# Nanobody variants against a Pseudomonadota RNA-binding protein

The site on this RNA-binding protein from Pseudomonadota posed a problem of mixed chemistry. Its strands exposed small and branched, largely nonpolar side chains, while the adjoining loops placed arginines beside acidic residues. A binder had to cover the nonpolar surface without stripping water from charged groups for which it offered no partner.

The target sequence, possibly one domain of the protein, was: MRMDVLLWYLRLVRSRSQGKSLAEQGVIRANGTRVVKAHHAVRCGDILTVPQGSRVLVLQIDHLPWRRGPAEEAIACYREPEDRCAAG

The starting design, a 122-residue nanobody (VHH), was: QVQLVESGGALVQPGGSLRLSCAASGFTSSTYVDRWYRQAPGKEREWVAGIPSNRGVTSYEDSVEGRFTISRDDARNTVYLQMNSLKPEDTAVYYCTKLIYYRGRPEPDEYWGQGTQVTVSS

Structure prediction before any mutation:
């Protein structure tokens, strides 16, 4: 699945065009590798680091979204890592 | 303390097979990526293969795809690299690495093993 579409379907950007721009800025990482192309292939289990304003979202894809649905559908597609203190 | 220990490096003939192991200890996070890198004499380290936690899809560098298989045994905290159809150009020191991710932290913690020598020669 293309990175720009994934960002849009997960509601991490407001449009696919914004998803393309974000992916091409080189600020997203996938499994530790910098993403530079909007069409970067995203697969189940990929761990993404995505800037969100002044914060960063680290997420692992559990299953790929098939559409841009309601927010709860998007959130169900991924999980966040544990907090450092809770991980031990 | 996180520790990674590689084993299984050896001298093998071209066309042979070898299985590398990487035993990991000292971590409890459920979000991580296991990777294999290699460094041939006079060259920079290069990524070989990767496998994310939670049964993520494996990925490979083009020259090893179809010959090498990365896998993980969660019960033993051990990552493997099965290397088949070995060629002289596969000669290198092989390193296992682990990236451990935490919520809201852009940089994962990065750990490396000591390396294990693989030599493919007739």
């Amino acid at each position: 699945m293309r990175m720009d579409v994934l960002l849009w379907y997960l509601r991490l950007v407001r449009s696919r065009s914004q998803g393309k721009s974000l992916a091409e800025q080189g600020v997203i990482r996938a499994n530790g590798t910098r993403v530079v192309k909007a069409h970067h292939a995203v697969r189940c289990g990929d761990i993404l680091t995505v800037p969100q304003g002044s914060r960063v979202l680290v997420l692992q894809i559990d299953h790929l979204p098939w559409r841009r649905g309601p927010a709860e559908e998007a959130i169900a597609c991924y999980r966040e890592p544990e907090d450092r203190c809770a991980a031990g | 303390q996180v520790q990674l220990v590689e084993s299984g490096g050896a001298l093998v003939q071209p066309g042979g097979s070898l299985r590398l192991s990487c035993a990991a200890s000292g971590f409890t996070s459920s979000t991580y990526v296991d990777r294999w890198y290699r460094q041939a004499p006079g060259k920079e380290r290069e990524w070989v293969a990767g496998i994310p936690s939670n049964r993520g899809v494996t990925s490979y560098e083009d020259s090893v795809e179809g010959r090498f298989t990365i896998s993980r045994d969660d019960a033993r905290n051990t990552v493997y690299l099965q290397m088949n159809s070995l060629k002289p150009e596969d000669t290198a020191v092989y390193y296992c690495t682990k990236l451990i991710y935490y919520r809201g932290r852009p940089e994962p913690d990065e750990y490396w093993g000591q390396g294990t020598q693989v030599t493919v020669s007739s």

Residues were numbered sequentially along each chain, with no antibody numbering scheme. Every effect on binding described here came from a computational assessment of the interface, and neither the outcomes nor the structures were measured. In each round, mutations were made in the binding loops (CDR1 to CDR3) of the current lead, the best design up to that point, and the variant was compared with that lead.

## 1. Y102->E

Y102->E, in CDR3, gave a far poorer predicted binder than the starting design. The tyrosine had rested against target R84 and A87. Glutamate might in principle have paired with the arginine, but the variant could not be placed reliably on the target. Loss of the broad aromatic surface was a plausible cause.

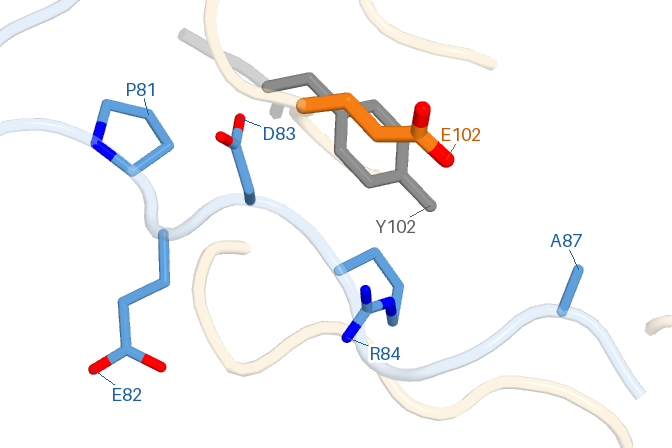
Y102->E beside target P81 to R84 and A87, with the old side chain in gray, the new one in orange and target residues in blue. Here and below, any dashes link polar atoms that lie close in one sampled model; the discussion ignores those that don't recur across predictions.

## 2. S53->G

The predicted effect of S53->G, in CDR2, was negative. The serine had hydrogen-bonded to target Q60 through its backbone, which glycine could also do, so that contact did not explain the result. No dependable complex emerged, although glycine may have made the loop too flexible.

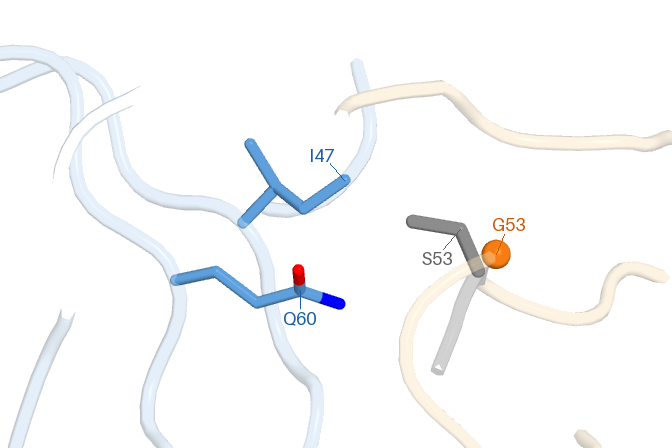
S53->G, overlaid on the earlier design's pose, with target I47 and Q60.

## 3. P52->L + P106->I

With P52->L + P106->I, the modelled interaction got weaker. Binder P52 in CDR2 had lain against target G45, and P106 in CDR3 against target V56. Both replacements stayed nonpolar but exchanged a backbone-restraining ring for a bulkier side chain. Their placement was uncertain, and neither could be blamed separately.

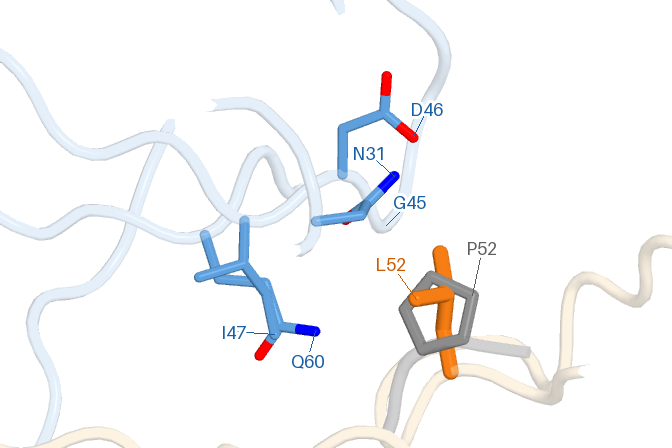
P52->L near target N31, G45, D46, I47 and Q60.

## 4. G56->T

The CDR2 variant G56->T scored below the starting design. The glycine had only grazed target C44 and G45. A branched side chain may have crowded this approach or disfavored a backbone turn open to glycine, but the model was too uncertain to distinguish these explanations.

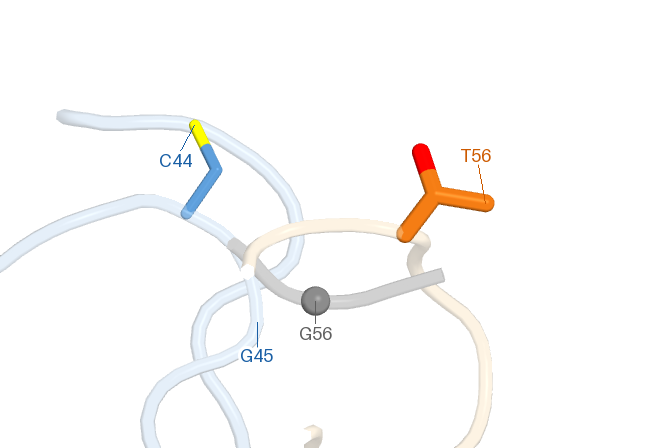
G56->T, superimposed on the earlier design's pose, beside target C44 and G45.

## 5. P52->L + Y101->F

P52->L + Y101->F had a strongly negative predicted effect. Binder Y101 in CDR3 had covered target I47 and V58 while hydrogen-bonding to the backbone of G32. Phenylalanine kept the ring without its hydroxyl, and leucine again replaced the proline facing target G45. Losing a polar anchor could have contributed, but the variant had no trustworthy pose, and Y101->F was not tested alone.

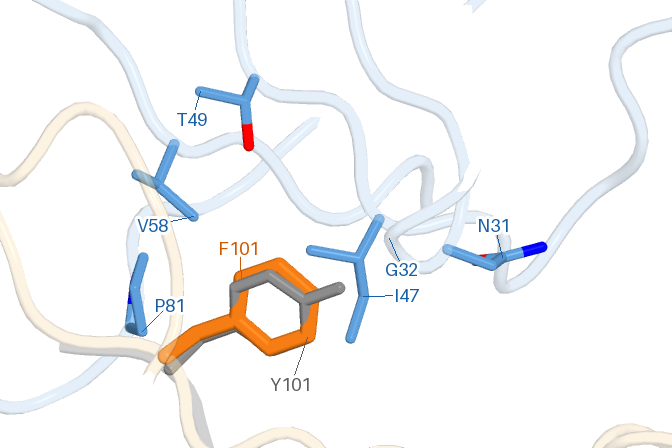
Y101->F among target N31, G32, I47, T49, V58 and P81.

## 6. R105->W + P106->V

R105->W + P106->V, both in CDR3, produced a better predicted binder, which became the current lead. Binder R105 had pressed against target R84, bringing like charges together. Tryptophan preserved the packing with a neutral aromatic ring, a suitable partner for arginine, while valine retained the proline's contact with target V56. Relief of repulsion was a reasonable inference, although the valine may also have contributed.

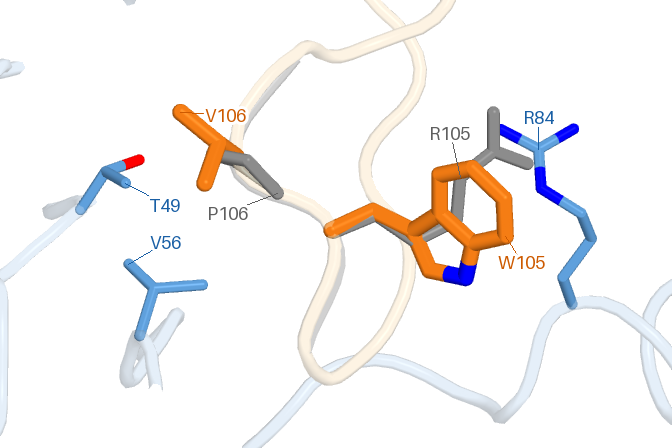
R105->W + P106->V with target T49, V56 and R84.

## 7. P52->G

P52->G scored far below the new lead. The proline had fitted against target G45, where the absence of a side chain allows a close approach to the strand. Glycine removed both that packing surface and the restraint on CDR2. No reliable pose was obtained, but this result and the leucine-containing variants were consistent with a preference for a compact, rigid residue.

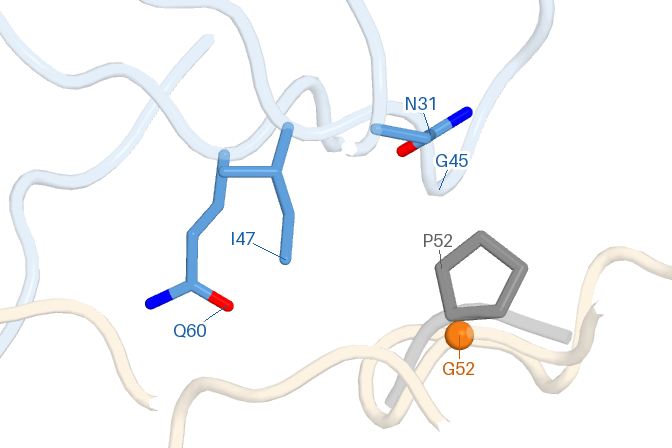
P52->G near target N31, G45, I47 and Q60.

## 8. V106->Y

The modelled interaction got much stronger with V106->Y, which was carried forward alongside W105. Valine had reached only target V56. Tyrosine kept that contact, extended across target V27, R29, T49 and P51, and hydrogen-bonded to the backbone of V27. The gain probably arose because the ring covered a largely nonpolar patch beyond the reach of valine, while the hydroxyl offered a partner to the exposed backbone.

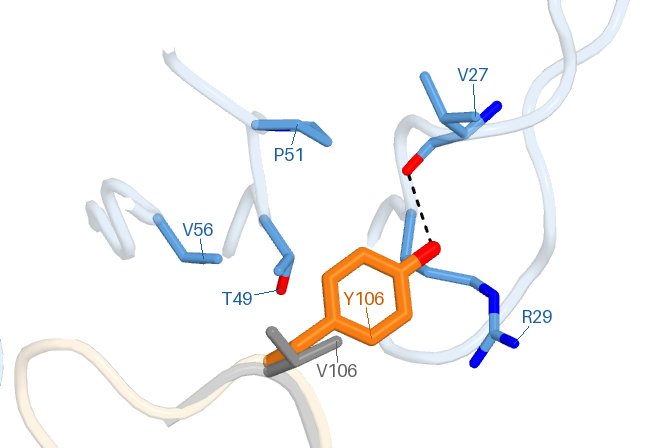
V106->Y with target V27, R29, T49, P51 and V56.

## 9. Y106->P

Y106->P restored the starting residue and gave a poorer predicted binder than the current lead. Proline touched only target V56, giving up the wider packing and the hydrogen bond to target V27. Because binder W105 was present in both designs, the comparison supported a preference for tyrosine over proline as well as over valine.

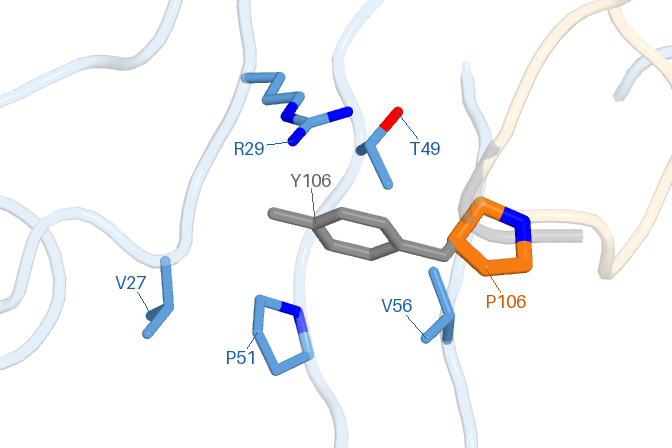
Y106->P with target V27, R29, T49, P51 and V56.

## 10. W105->R + E107->P

For W105->R + E107->P, the predicted effect was large and negative. Binder W105 had lain against target R84, whereas E107 had only brushed target R29 and R84. The pair made CDR3 more positive near these arginines and also constrained its backbone. Either effect could have mattered, and the resulting complex was too uncertain to interpret.

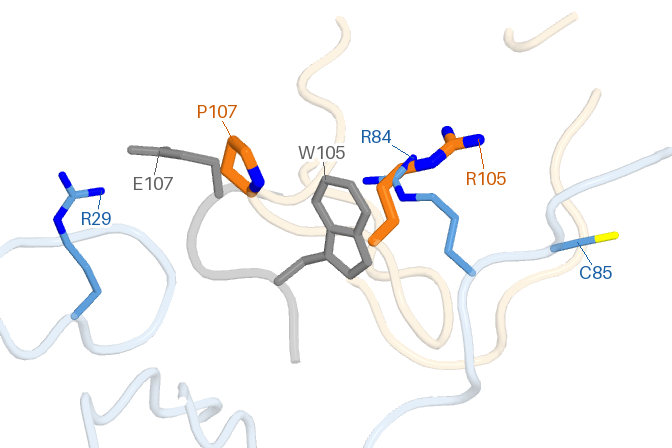
W105->R + E107->P, overlaid on the earlier design's pose, near target R29, R84 and C85.

## 11. Y102->E

Y102->E, now made in the lead carrying W105 and Y106, left the modelled interaction much weaker. Like the tyrosine, the glutamate packed against target R84, and it also formed a salt bridge with it. However, binder D109 lost its own bridge to that arginine. The mutation therefore appeared to exchange one ion pair for another while sacrificing an aromatic ring, illustrating that a new charge can compete with an existing one.

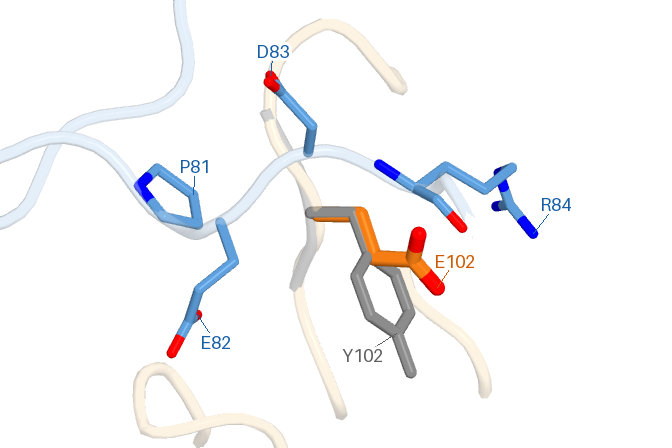
Y102->E beside target P81, E82, D83 and R84.

## 12. E107->G

E107->G yielded a far poorer predicted binder. The glutamate had made only marginal contact with target R29 and R84, and glycine made no persistent contact. Elsewhere, binder Y106 lost its packing with target V27, binder N54 its packing with target Q60, and binder V57 its backbone hydrogen bond with target C44. These scattered changes suggested that E107 helped to position the binder, through loop shape or attraction to the nearby arginines.

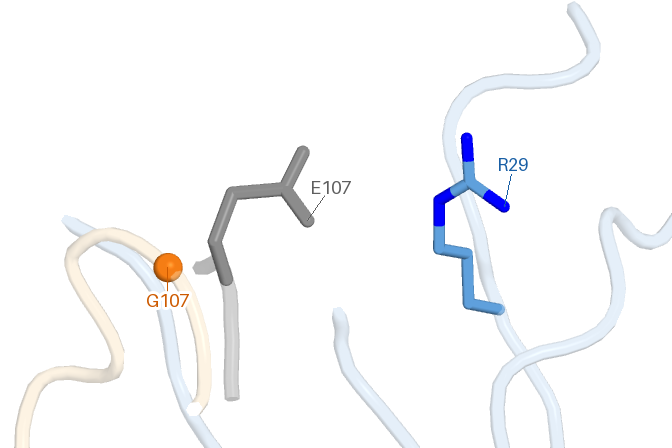
E107->G near target R29.

## 13. Y32->P + V57->Y

Y32->P + V57->Y, spanning CDR1 and CDR2, scored far below the current lead. The slight contact of binder Y32 with target I47 disappeared. Y57 lay against target R43 and C44 but lacked the backbone hydrogen bond that valine had made with C44. Binder T31 also lost its packing against target I47 and P81, and the bond from binder S53 to target Q60 shifted from the serine's backbone to its side chain. Proline may have distorted CDR1, though its effect could not be separated from that of the larger residue at 57.

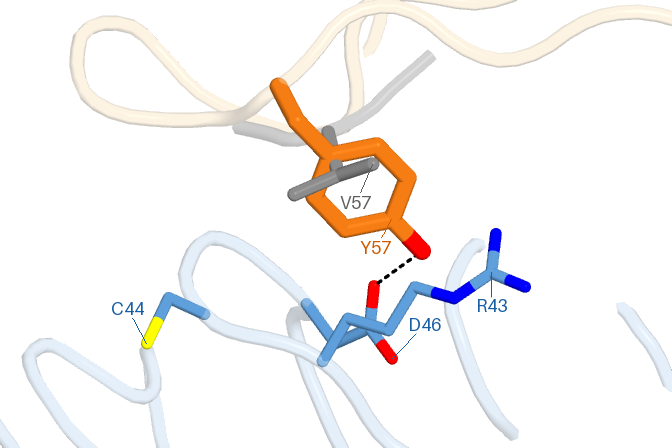
V57->Y beside target R43, C44 and D46.

## 14. S30->N

S30->N, in CDR1, left the modelled interaction essentially unchanged and was not retained. Serine had skimmed target E82, and asparagine added only equally faint contacts with target Q60 and P81. The position seemed to lie at the rim, where either neutral polar residue could remain mostly in water.

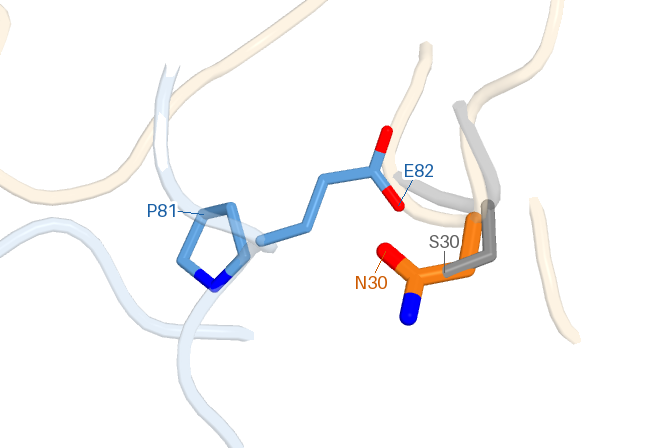
S30->N near target P81 and E82.

## 15. S30->D + S53->T

The predicted effect of S30->D + S53->T was negative. Aspartate placed a negative charge near target E82, while threonine preserved the backbone hydrogen bond to target Q60. CDR2 also adjusted: P52 gained contact with target I47, N54 stopped packing against target Q60, and V57 lost its backbone bond to target C44. Repulsion at position 30 would fit the tolerance of neutral asparagine there, but the added methyl group at 53 remained another possible cause.

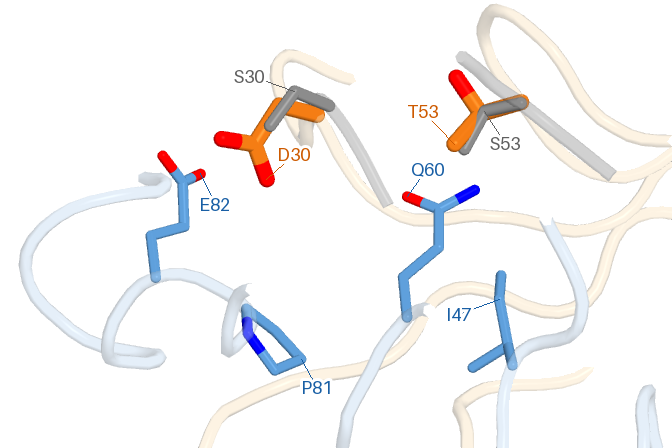
S30->D + S53->T with target I47, Q60, P81 and E82.

## 16. W105->F

W105->F scored about level with the current lead, so tryptophan stayed. Phenylalanine maintained the packing against target R84, and binder E107 gained a salt bridge with target R29. A smaller aromatic ring thus appeared sufficient, although the new ion pair could have offset a modest loss of surface.

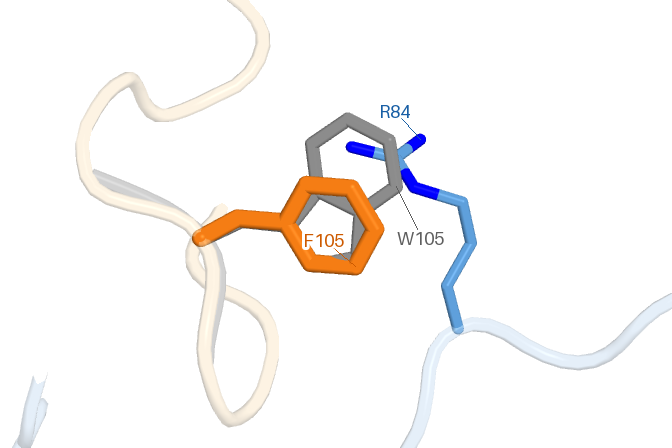
W105->F beside target R84.

## 17. N54->I + T58->K

The CDR2 pair N54->I + T58->K had no appreciable predicted effect and was not carried forward. Asparagine had hydrogen-bonded to and packed against target Q60, whereas isoleucine scarcely reached target Q60 and R79. Lysine kept the threonine's hydrogen bond to target R43, which used the binder's backbone. The bond between binder V57 and target C44 was lost again. Unless the new residues compensated, these lost contacts were dispensable, making them doubtful explanations for rounds 12 and 15.

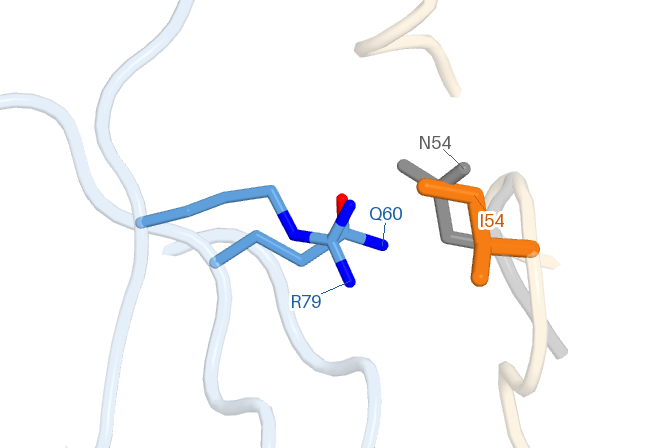
N54->I near target Q60 and R79.

## 18. Y102->P

Y102->P made the modelled interaction far weaker. Proline removed the aromatic ring that had rested on target R84 and restricted the backbone between binder Y101 and R103, both interface residues. No convincing bound arrangement was found. Since glutamate had also fared badly here, loss of the tyrosine ring was the simplest shared explanation.

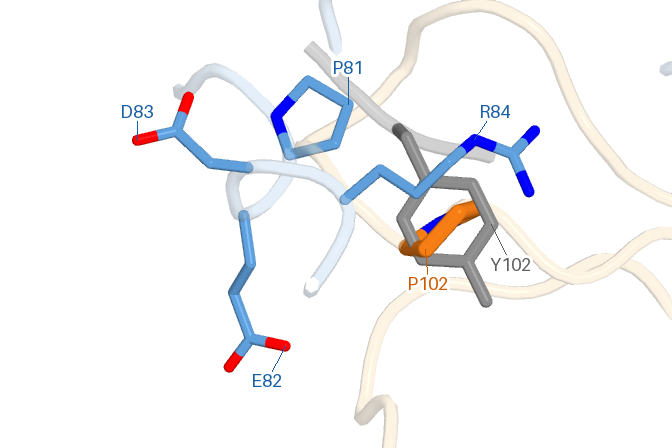
Y102->P, superimposed on the earlier design's pose, beside target P81 to R84.

## The best design and the preferences of the site

The best design came from round 8. It differed from the start by R105->W + P106->Y and was a far better predicted binder, with a confidently modelled interface.

Its sequence was: QVQLVESGGALVQPGGSLRLSCAASGFTSSTYVDRWYRQAPGKEREWVAGIPSNRGVTSYEDSVEGRFTISRDDARNTVYLQMNSLKPEDTAVYYCTKLIYYRGWYEPDEYWGQGTQVTVSS

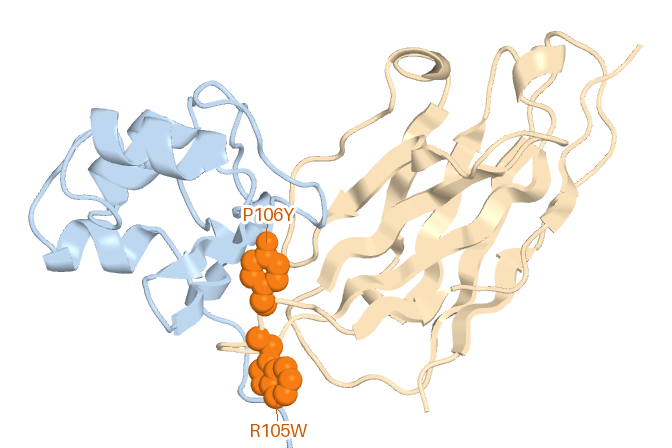
The whole final complex, with the target in pale blue, the binder in pale orange and the side chains that differ from the start as orange spheres.

The predictions favored an aromatic-rich CDR3. The clearest preference was for tyrosine at binder position 106, where it covered target V27, R29, T49, P51 and V56 and reached the backbone of V27. Target R84 was best served by binder Y102 and a neutral aromatic residue at 105, either tryptophan or phenylalanine, with D109 supplying the opposite charge. Binder Y101 joined nonpolar packing to a hydrogen bond with target G32, and binder R103 formed salt bridges with target E80 and D83. The case for keeping Y101, R103 and D109 rested mainly on their contacts, since none was varied alone.

Outside CDR3, the models favored a compact proline at 52 against target G45, serine at 53 and glycine at 56. Binder T31 and V33 added packing on target I47, and V57 lay along target R43 and C44. Positions 30, 54 and 58 tolerated some substitution without predicted benefit.

The predictions argued against glycine at 52, 53 or 107, glutamate or proline at 102, and a small residue at 106. Binder E107 and G56 were favored despite their scant contact with the target. More tentatively, because the evidence came from paired mutations, the models disfavored new prolines at 32 and 107, a positive charge at 105 beside target R84, and a negative charge at 30 beside target E82.